# Shaping a minibinder against BAMEG_4213

The starting design is a 91-residue minibinder that lays its third and fourth helices, and the loop between them, against the UPF0637 protein BAMEG_4213 from Bacillus anthracis. Every structure and binding verdict here comes from computation, with no experiment behind it.

Target sequence: MTLQTFKSTDFEVFTVDGLEERMSAIKTNIHPKLEALGEQFAAYLSKQTDENFFYHVAKHARRKVNPPNDTWVAFSTNKRGYKMLPHFQIGLWGTHAFIYFGLIYECPQKVETAHAFLEHLNDLKTNIPNDFVWSIDHTKPSVKLHKTLETEDLQKMIERLATVKKAELLVGIHISPEEFSAMTNEQFLAKIESTMQSLLPLYALCNR

Starting design: MSWKEEVKKLDLSGFSKKVQKEIKKLVKEIFKAARKADSKKFYKKVMEYYDVILENEPEDFEEGTPEAEKMYDLIWDAYQEFEKVQKRKKQ

Modelled complex:
């Protein structure tokens, strides 16, 4: 059975009006693909780290009014959830697919991790690929391109992670619908793998 | 702020009485570990706190609500105590 990933039309589910209607479209068209990616990349991350990774598909069960603007599968070492841990994500907005690693505001390790990142600041600036992007708010699509950041800019984002209660920091890639349409399933899976490999050193700093 | 004052900020009424007692016990242990700057125990108890909440979430518990935010704010308060104690030990 061939693993199916996202289709170009999957980006359009976020134009479906209405909470129930959009959730039905997400559950029908996207969630099976998130489950498949979850199984594959939880196994991959477990092998790469020698830990037990679990995947968590976003259920959006707590939305009562506004339809979701994104959906994802997250990866963490906790079988019940991911938000309290450093974690990886694979997901979709209407404007892009994303692959991230990061810490969100619910993660108690974020302050200690920020200090570790600051200790390795120059390595982070040098070793994160230039086409990667940084997000400071996982609920919004806007990001900053790594190659446009000076070391001081990166330092300020990491210092914010350490000092601001609601701060978060995620890093990875965006793939536009146009870029995605030019990929085979194998190329997309390889892109996820290479992105996670680039981010594993950051994950290693969280486990010190 | 004492762990008792932190617990008073929470609305645990949606959880069973058994779970409420377990959450309060975990909050106490989180702050105890924070005051000792016991990093291993602090993070272990915080993870147990989140696990109990996730396993027992009432149907009406919503991310982004004041109730949910207070439970995360508590962890931030505990971490601030942990960091304060840790800095004193390094001086």
């Amino acid at each position: 059975m061939t693993l199916q990933t996202f289709k170009s039309t999957d980006f359009e589910v976020f134009t479906v009006d209405g909470l129930e209607e959009r959730m039905s479209a997400i559950k029908t068209n996207i969630h099976p693909k998130l489950e498949a990616l979850g199984e594959q990349f939880a196994a991959y991350l477990s092998k790469q780290t020698d830990e037990n990774f679990f995947y968590h598909v976003a259920k959006h069960a707590r939305r009562k009014v506004n339809p979701p603007n994104d959906t994802w599968v997250a990866f963490s070492t906790n079988k019940r959830g991911y938000k309290m841990l450093p974690h990886f994500q694979i997901g979709l907005w209407g404007t892009h697919a994303f692959i991230y690693f990061g810490l969100i505001y619910e993660c108690p390790q974020k302050v200690e991790t920020a200090h570790a990142f600051l200790e390795h600041l120059n390595d982070l600036k040098t070793n994160i690929p230039n086409d990667f992007v940084w997000s400071i708010d996982h609920t919004k699509p806007s990001v900053k391109l790594h190659k446009t950041l000076e070391t001081e800019d990166l330092q300020k984002m990491i210092e914010r992670l350490a000092t601001v209660k609601k701060a978060e920091l995620l890093v990875g890639i965006h793939i536009s619908p146009e870029e995605f349409s030019a990929m085979t399933n194998e190329q997309f899976l390889a892109k996820i793998e290479s992105t996670m490999q680039s981010l594993l050193p950051l994950y290693a700093l969280c486990n010190r | 702020m004492s762990w008792k004052e932190e617990v008073k900020k929470l609305d645990l009424s949606g959880f069973s009485k058994k779970v409420q007692k377990e959450i309060k016990k975990l909050v106490k242990e989180i702050f105890k570990a924070a005051r000792k700057a016991d990093s291993k125990k602090f993070y272990k108890k915080v993870m147990e706190y989140y696990d109990v909440i996730l396993e027992n979430e009432p149907e009406d518990f919503e991310e982004g609500t004041p109730e949910a935010e207070k439970m995360y704010d508590l962890i931030w308060d505990a971490y601030q105590e942990f960091e304060k104690v840790q800095k004193r030990k390094k001086q």

On binder helix 3, Met47, Tyr50 and Leu54 gather around target Met84, while Asp51 and Glu55 meet target Asn78 and Arg80. On helix 4, Trp76 rests against target Lys110, Val111 and the stretch from Thr163 to Lys165. Both helices touch target Pro108. Each candidate modifies the working design, meaning the best sequence so far.

## 1. Y50F/L54M

What happens when Y50F/L54M alters two side chains on helix 3? The predicted effect is neutral, and the working design stands. Binder Phe50 keeps target Met84 but lacks the hydroxyl that bonded to the target's Glu106 backbone. Binder Met54 retains leucine's partners, target Arg80 and Met84, and adds Gly81. Gain and loss may cancel.

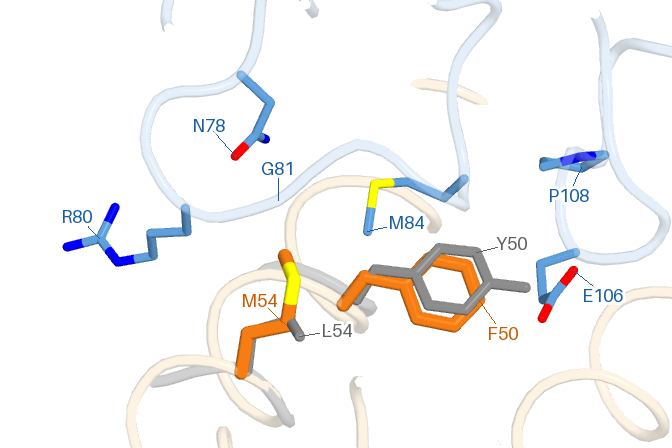
Y50F/L54M near target Arg80, Gly81, Met84 and Glu106, with old side chains gray, new ones orange and target residues blue. Only one of the repeated predictions is pictured each time, with dashes for its possible hydrogen bonds; the description keeps to bonds found in a majority of the models.

## 2. D51M/T65D

How does D51M/T65D fare, removing an acid from helix 3 and adding one to the loop? Its predicted effect is negative, so it is dropped. Binder Met51 touches target Asn78 and Met84, giving up aspartate's hydrogen bond to Asn78 and contact with Arg80. A new salt bridge from binder Asp65 to target Arg62 apparently does not compensate.

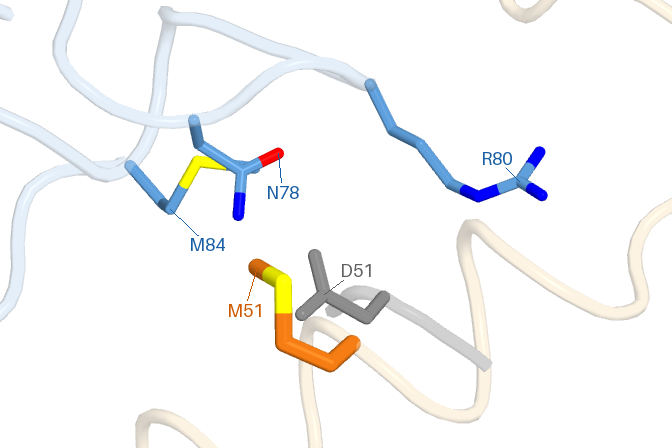
D51M beside target Asn78, Arg80 and Met84.

## 3. V46W/L54I

What if V46W/L54I reshapes two hydrophobic residues of helix 3? The pair has a negative predicted effect and is set aside. Binder Trp46, for all its bulk, meets only target Pro108, as valine did. Binder Ile54 keeps target Arg80 but loses Met84, perhaps because branching near the backbone limits its reach.

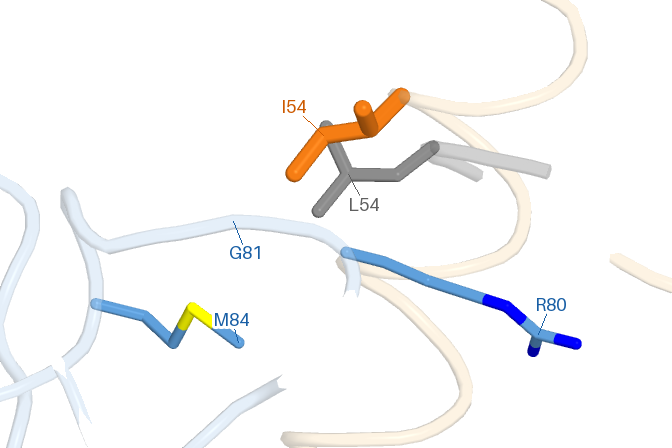
L54I with target Arg80, Gly81 and Met84.

## 4. Y43K/Y79M

Does replacing a tyrosine on each contacting helix, through Y43K/Y79M, matter? The prediction is essentially unchanged, and neither substitution is kept. Binder Lys43 trades a hydrogen bond with target Glu112 for a salt bridge and leaves target Pro108, while binder position 79 shifts from target Val111 to Pro108. The exchange looks roughly even.

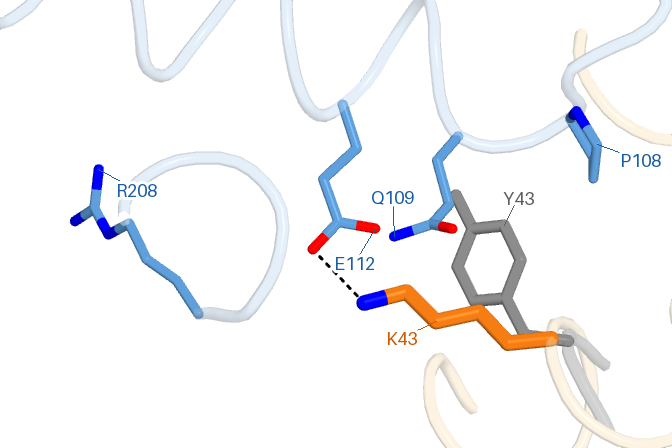
Y43K near target Pro108, Gln109 and Glu112.

## 5. D51F/E62D

What comes of D51F/E62D, a ring on helix 3 and a shorter acid in the loop? The predicted effect is negative; the working design stays. Binder Asp62 gains a salt bridge and backbone hydrogen bond with target Lys83, but binder Phe51 cannot hydrogen-bond to target Asn78 and leaves Arg80. Together with candidate 2, this suggests that Asp51's polar contacts matter.

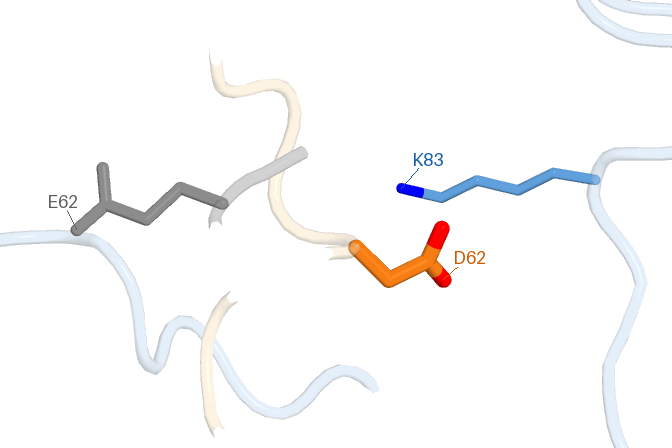
E62D beside target Lys83, with the old binder laid onto the new pose.

## 6. L54A/F61Y

Where does L54A/F61Y lead, trimming helix 3 and adding a loop hydroxyl? To a negative predicted effect, so neither carries forward. Binder Ala54, like isoleucine, holds target Arg80 and loses Met84, while binder Tyr61 only grazes target Ala61. Lost hydrophobic contact is a plausible cause, though binder Asp73 also loses its salt bridge to target Lys165.

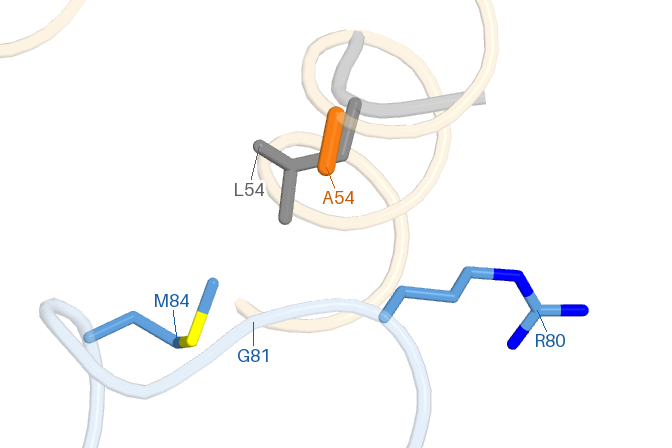
L54A with target Arg80, Gly81 and Met84.

## 7. E57N/Y72N

What do the two asparagines of E57N/Y72N bring? The predicted effect is positive, and this becomes the working design. On helix 4, binder Asn72 keeps target Glu106 but releases Tyr105; in the loop, binder Asn57 just brushes target Arg62. These contacts do not explain the gain. New loop interactions may contribute, including binder Glu59 with target Arg62 and binder Glu62 with target Lys83.

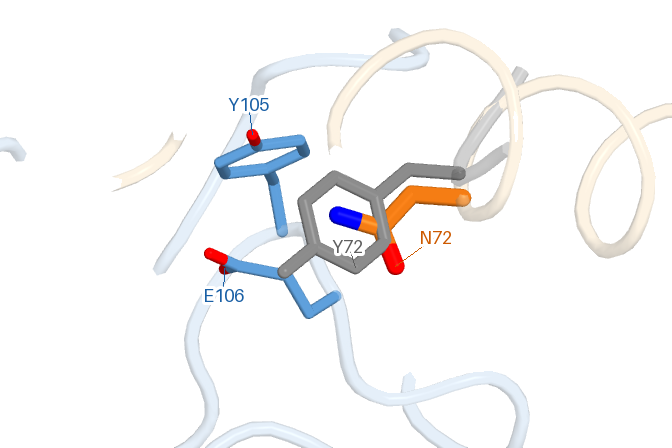
Y72N beside target Tyr105 and Glu106.

## 8. L54M/D60L

How does methionine do with a different partner, in L54M/D60L? Here the predicted effect is positive, and both substitutions are kept. Binder Met54 again adds target Gly81. Binder Leu60 forfeits a salt bridge to target Arg62, while binder Glu63 gains one to target Arg63. Since candidate 1 was neutral, methionine cannot take sole credit.

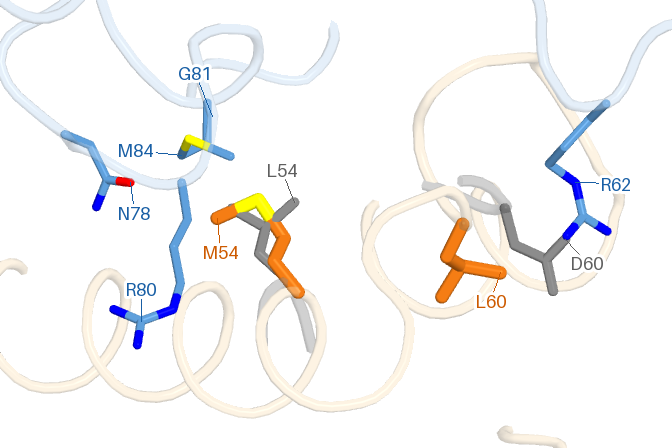
L54M/D60L among target Arg62, Arg80, Gly81 and Met84.

## 9. T65S/Q86K

What follows from T65S/Q86K, a smaller loop residue and a new charge on helix 4? The predicted effect is neutral, leaving the working design in place. Binder Lys86 forms a salt bridge with target Glu112, which glutamine hardly reached, but binder Ser65 loosens threonine's contact with target Arg62. An added salt bridge need not improve predicted binding.

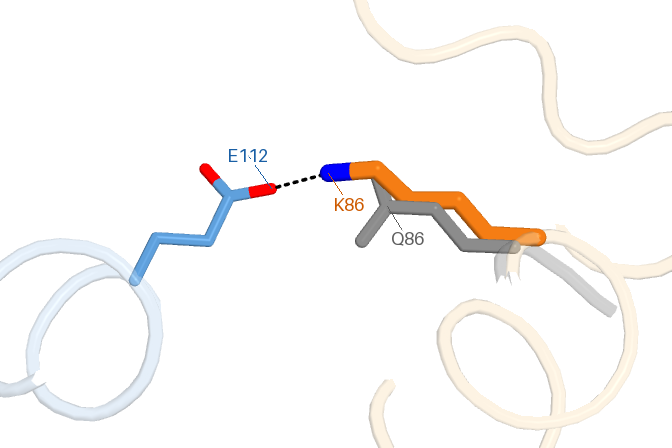
Q86K beside target Glu112.

## 10. Y50F/T65S

And if Y50F/T65S removes just a hydroxyl and a methyl group? The prediction holds level, and the pair is not adopted. Binder Phe50 touches target Met84 as tyrosine did, and binder Ser65 again slackens against target Arg62. The working design's Tyr50 already lacks its hydrogen bond, so there is probably little to lose.

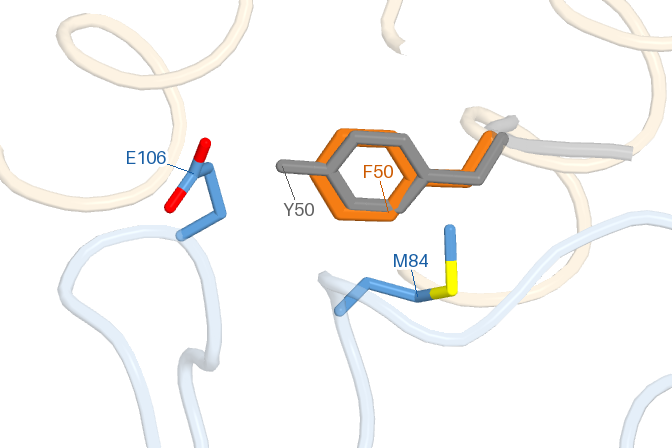
Y50F with target Met84 and Glu106.

## 11. M54E/F82L

How does the interface take M54E/F82L? The predicted effect is strongly negative, and the pair is discarded. Binder Glu54 loses target Gly81 and forms no salt bridge with neighboring Arg80; placing a charge against target Met84 is probably costly. On helix 4, binder Leu82 loses phenylalanine's faint touch on target Glu112, and may share the blame.

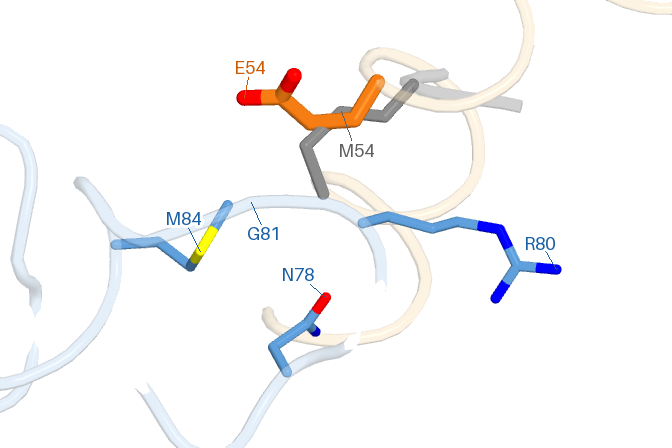
M54E among target Asn78, Arg80, Gly81 and Met84.

## 12. Y50F/Y79V

What about exchanging two tyrosines for nonpolar residues with Y50F/Y79V? This has a positive predicted effect, and both join the working design. Binder Phe50 now reaches target Pro108 as well as Met84. Binder Val79 keeps target Val111 and swaps Glu112 for Pro108, which binder Val46 also regains. Closer hydrophobic packing around that proline is a reasonable explanation.

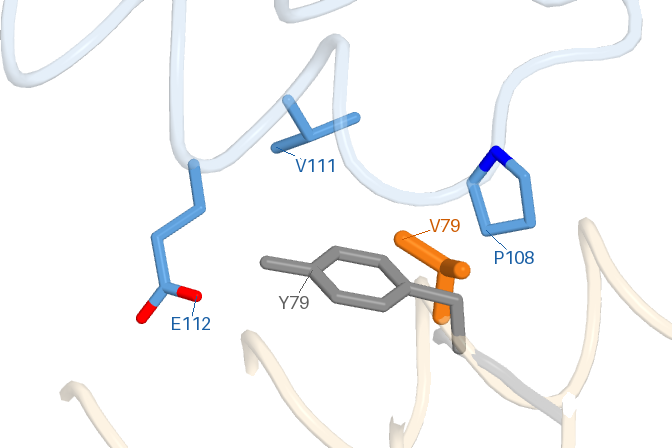
Y79V near target Pro108, Val111 and Glu112.

## 13. S39W/M54H

What do two new rings on helix 3, from S39W/M54H, do? Their predicted effect is negative, so they are left behind. Binder Trp39 reaches target Gln109 and Glu112, where serine made scant contact, but binder Tyr43 leaves target Pro108. Binder His54 loses target Gly81, and its polar ring may suit this spot less than flexible methionine.

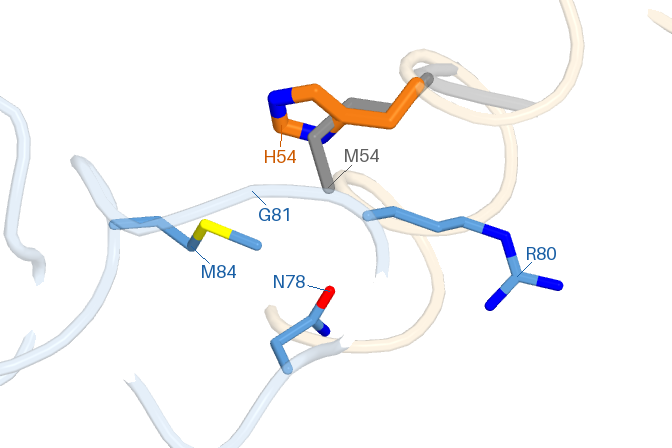
M54H among target Asn78, Arg80, Gly81 and Met84.

## 14. F61R/W76H

What results when F61R/W76H makes two aromatic positions more polar? The predicted effect is sharply negative, and neither is retained. Of tryptophan's broad patch on the target, binder His76 keeps only Lys165. In the loop, binder Arg61 bonds to the target's Arg80 backbone, but loses the backbone bond to target Lys83 and approaches the like-charged Lys59. Lost packing and repulsion could both contribute.

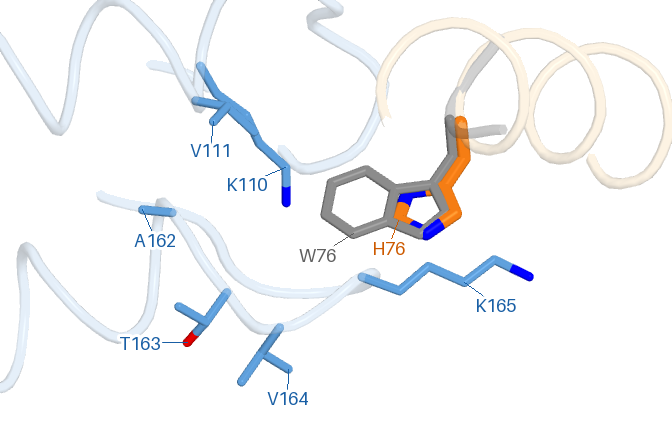
W76H with target Lys110, Val111, Thr163, Val164 and Lys165.

## The resulting design and what the target favors

The best design is candidate 12, carrying Y50F/L54M/E57N/D60L/Y72N/Y79V. Its predicted binding is far better than the start's, and its interface is modelled with confidence.

Final design: MSWKEEVKKLDLSGFSKKVQKEIKKLVKEIFKAARKADSKKFYKKVMEYFDVIMENNPELFEEGTPEAEKMNDLIWDAVQEFEKVQKRKKQ

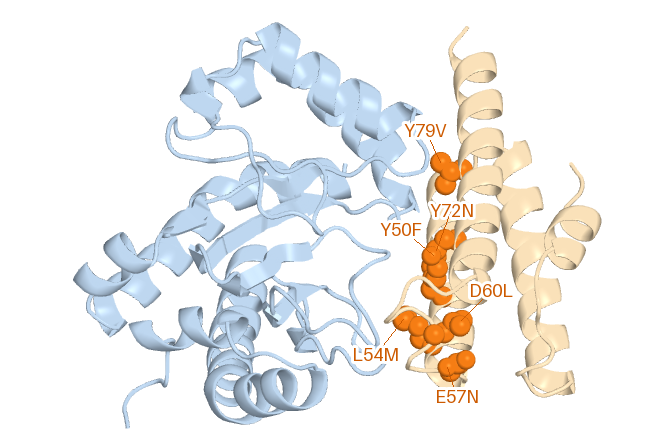
The final complex, with the target pale blue, the binder pale orange and side chains that differ from the start as orange spheres.

Because substitutions come in pairs, preferences at single positions remain inferences. The predictions favor a hydrophobic center: binder Met47, Phe50 and Met54 around target Met84, and binder Tyr43, Val46, Phe50, Ile75 and Val79 around target Pro108. Binder position 54 does best with a long nonpolar side chain, and position 76 with a large aromatic one spanning target Val111 and Lys165.

Around that center, they favor binder acids: Asp51 and Glu55 facing target Asn78 and Arg80, and Glu69 and Asp73 facing target Lys166 and Lys165. They disfavor short, beta-branched or polar residues at binder position 54, hydrophobic replacements for binder Asp51, and shrinking binder Trp76 while adding a positive charge beside the target's basic loop.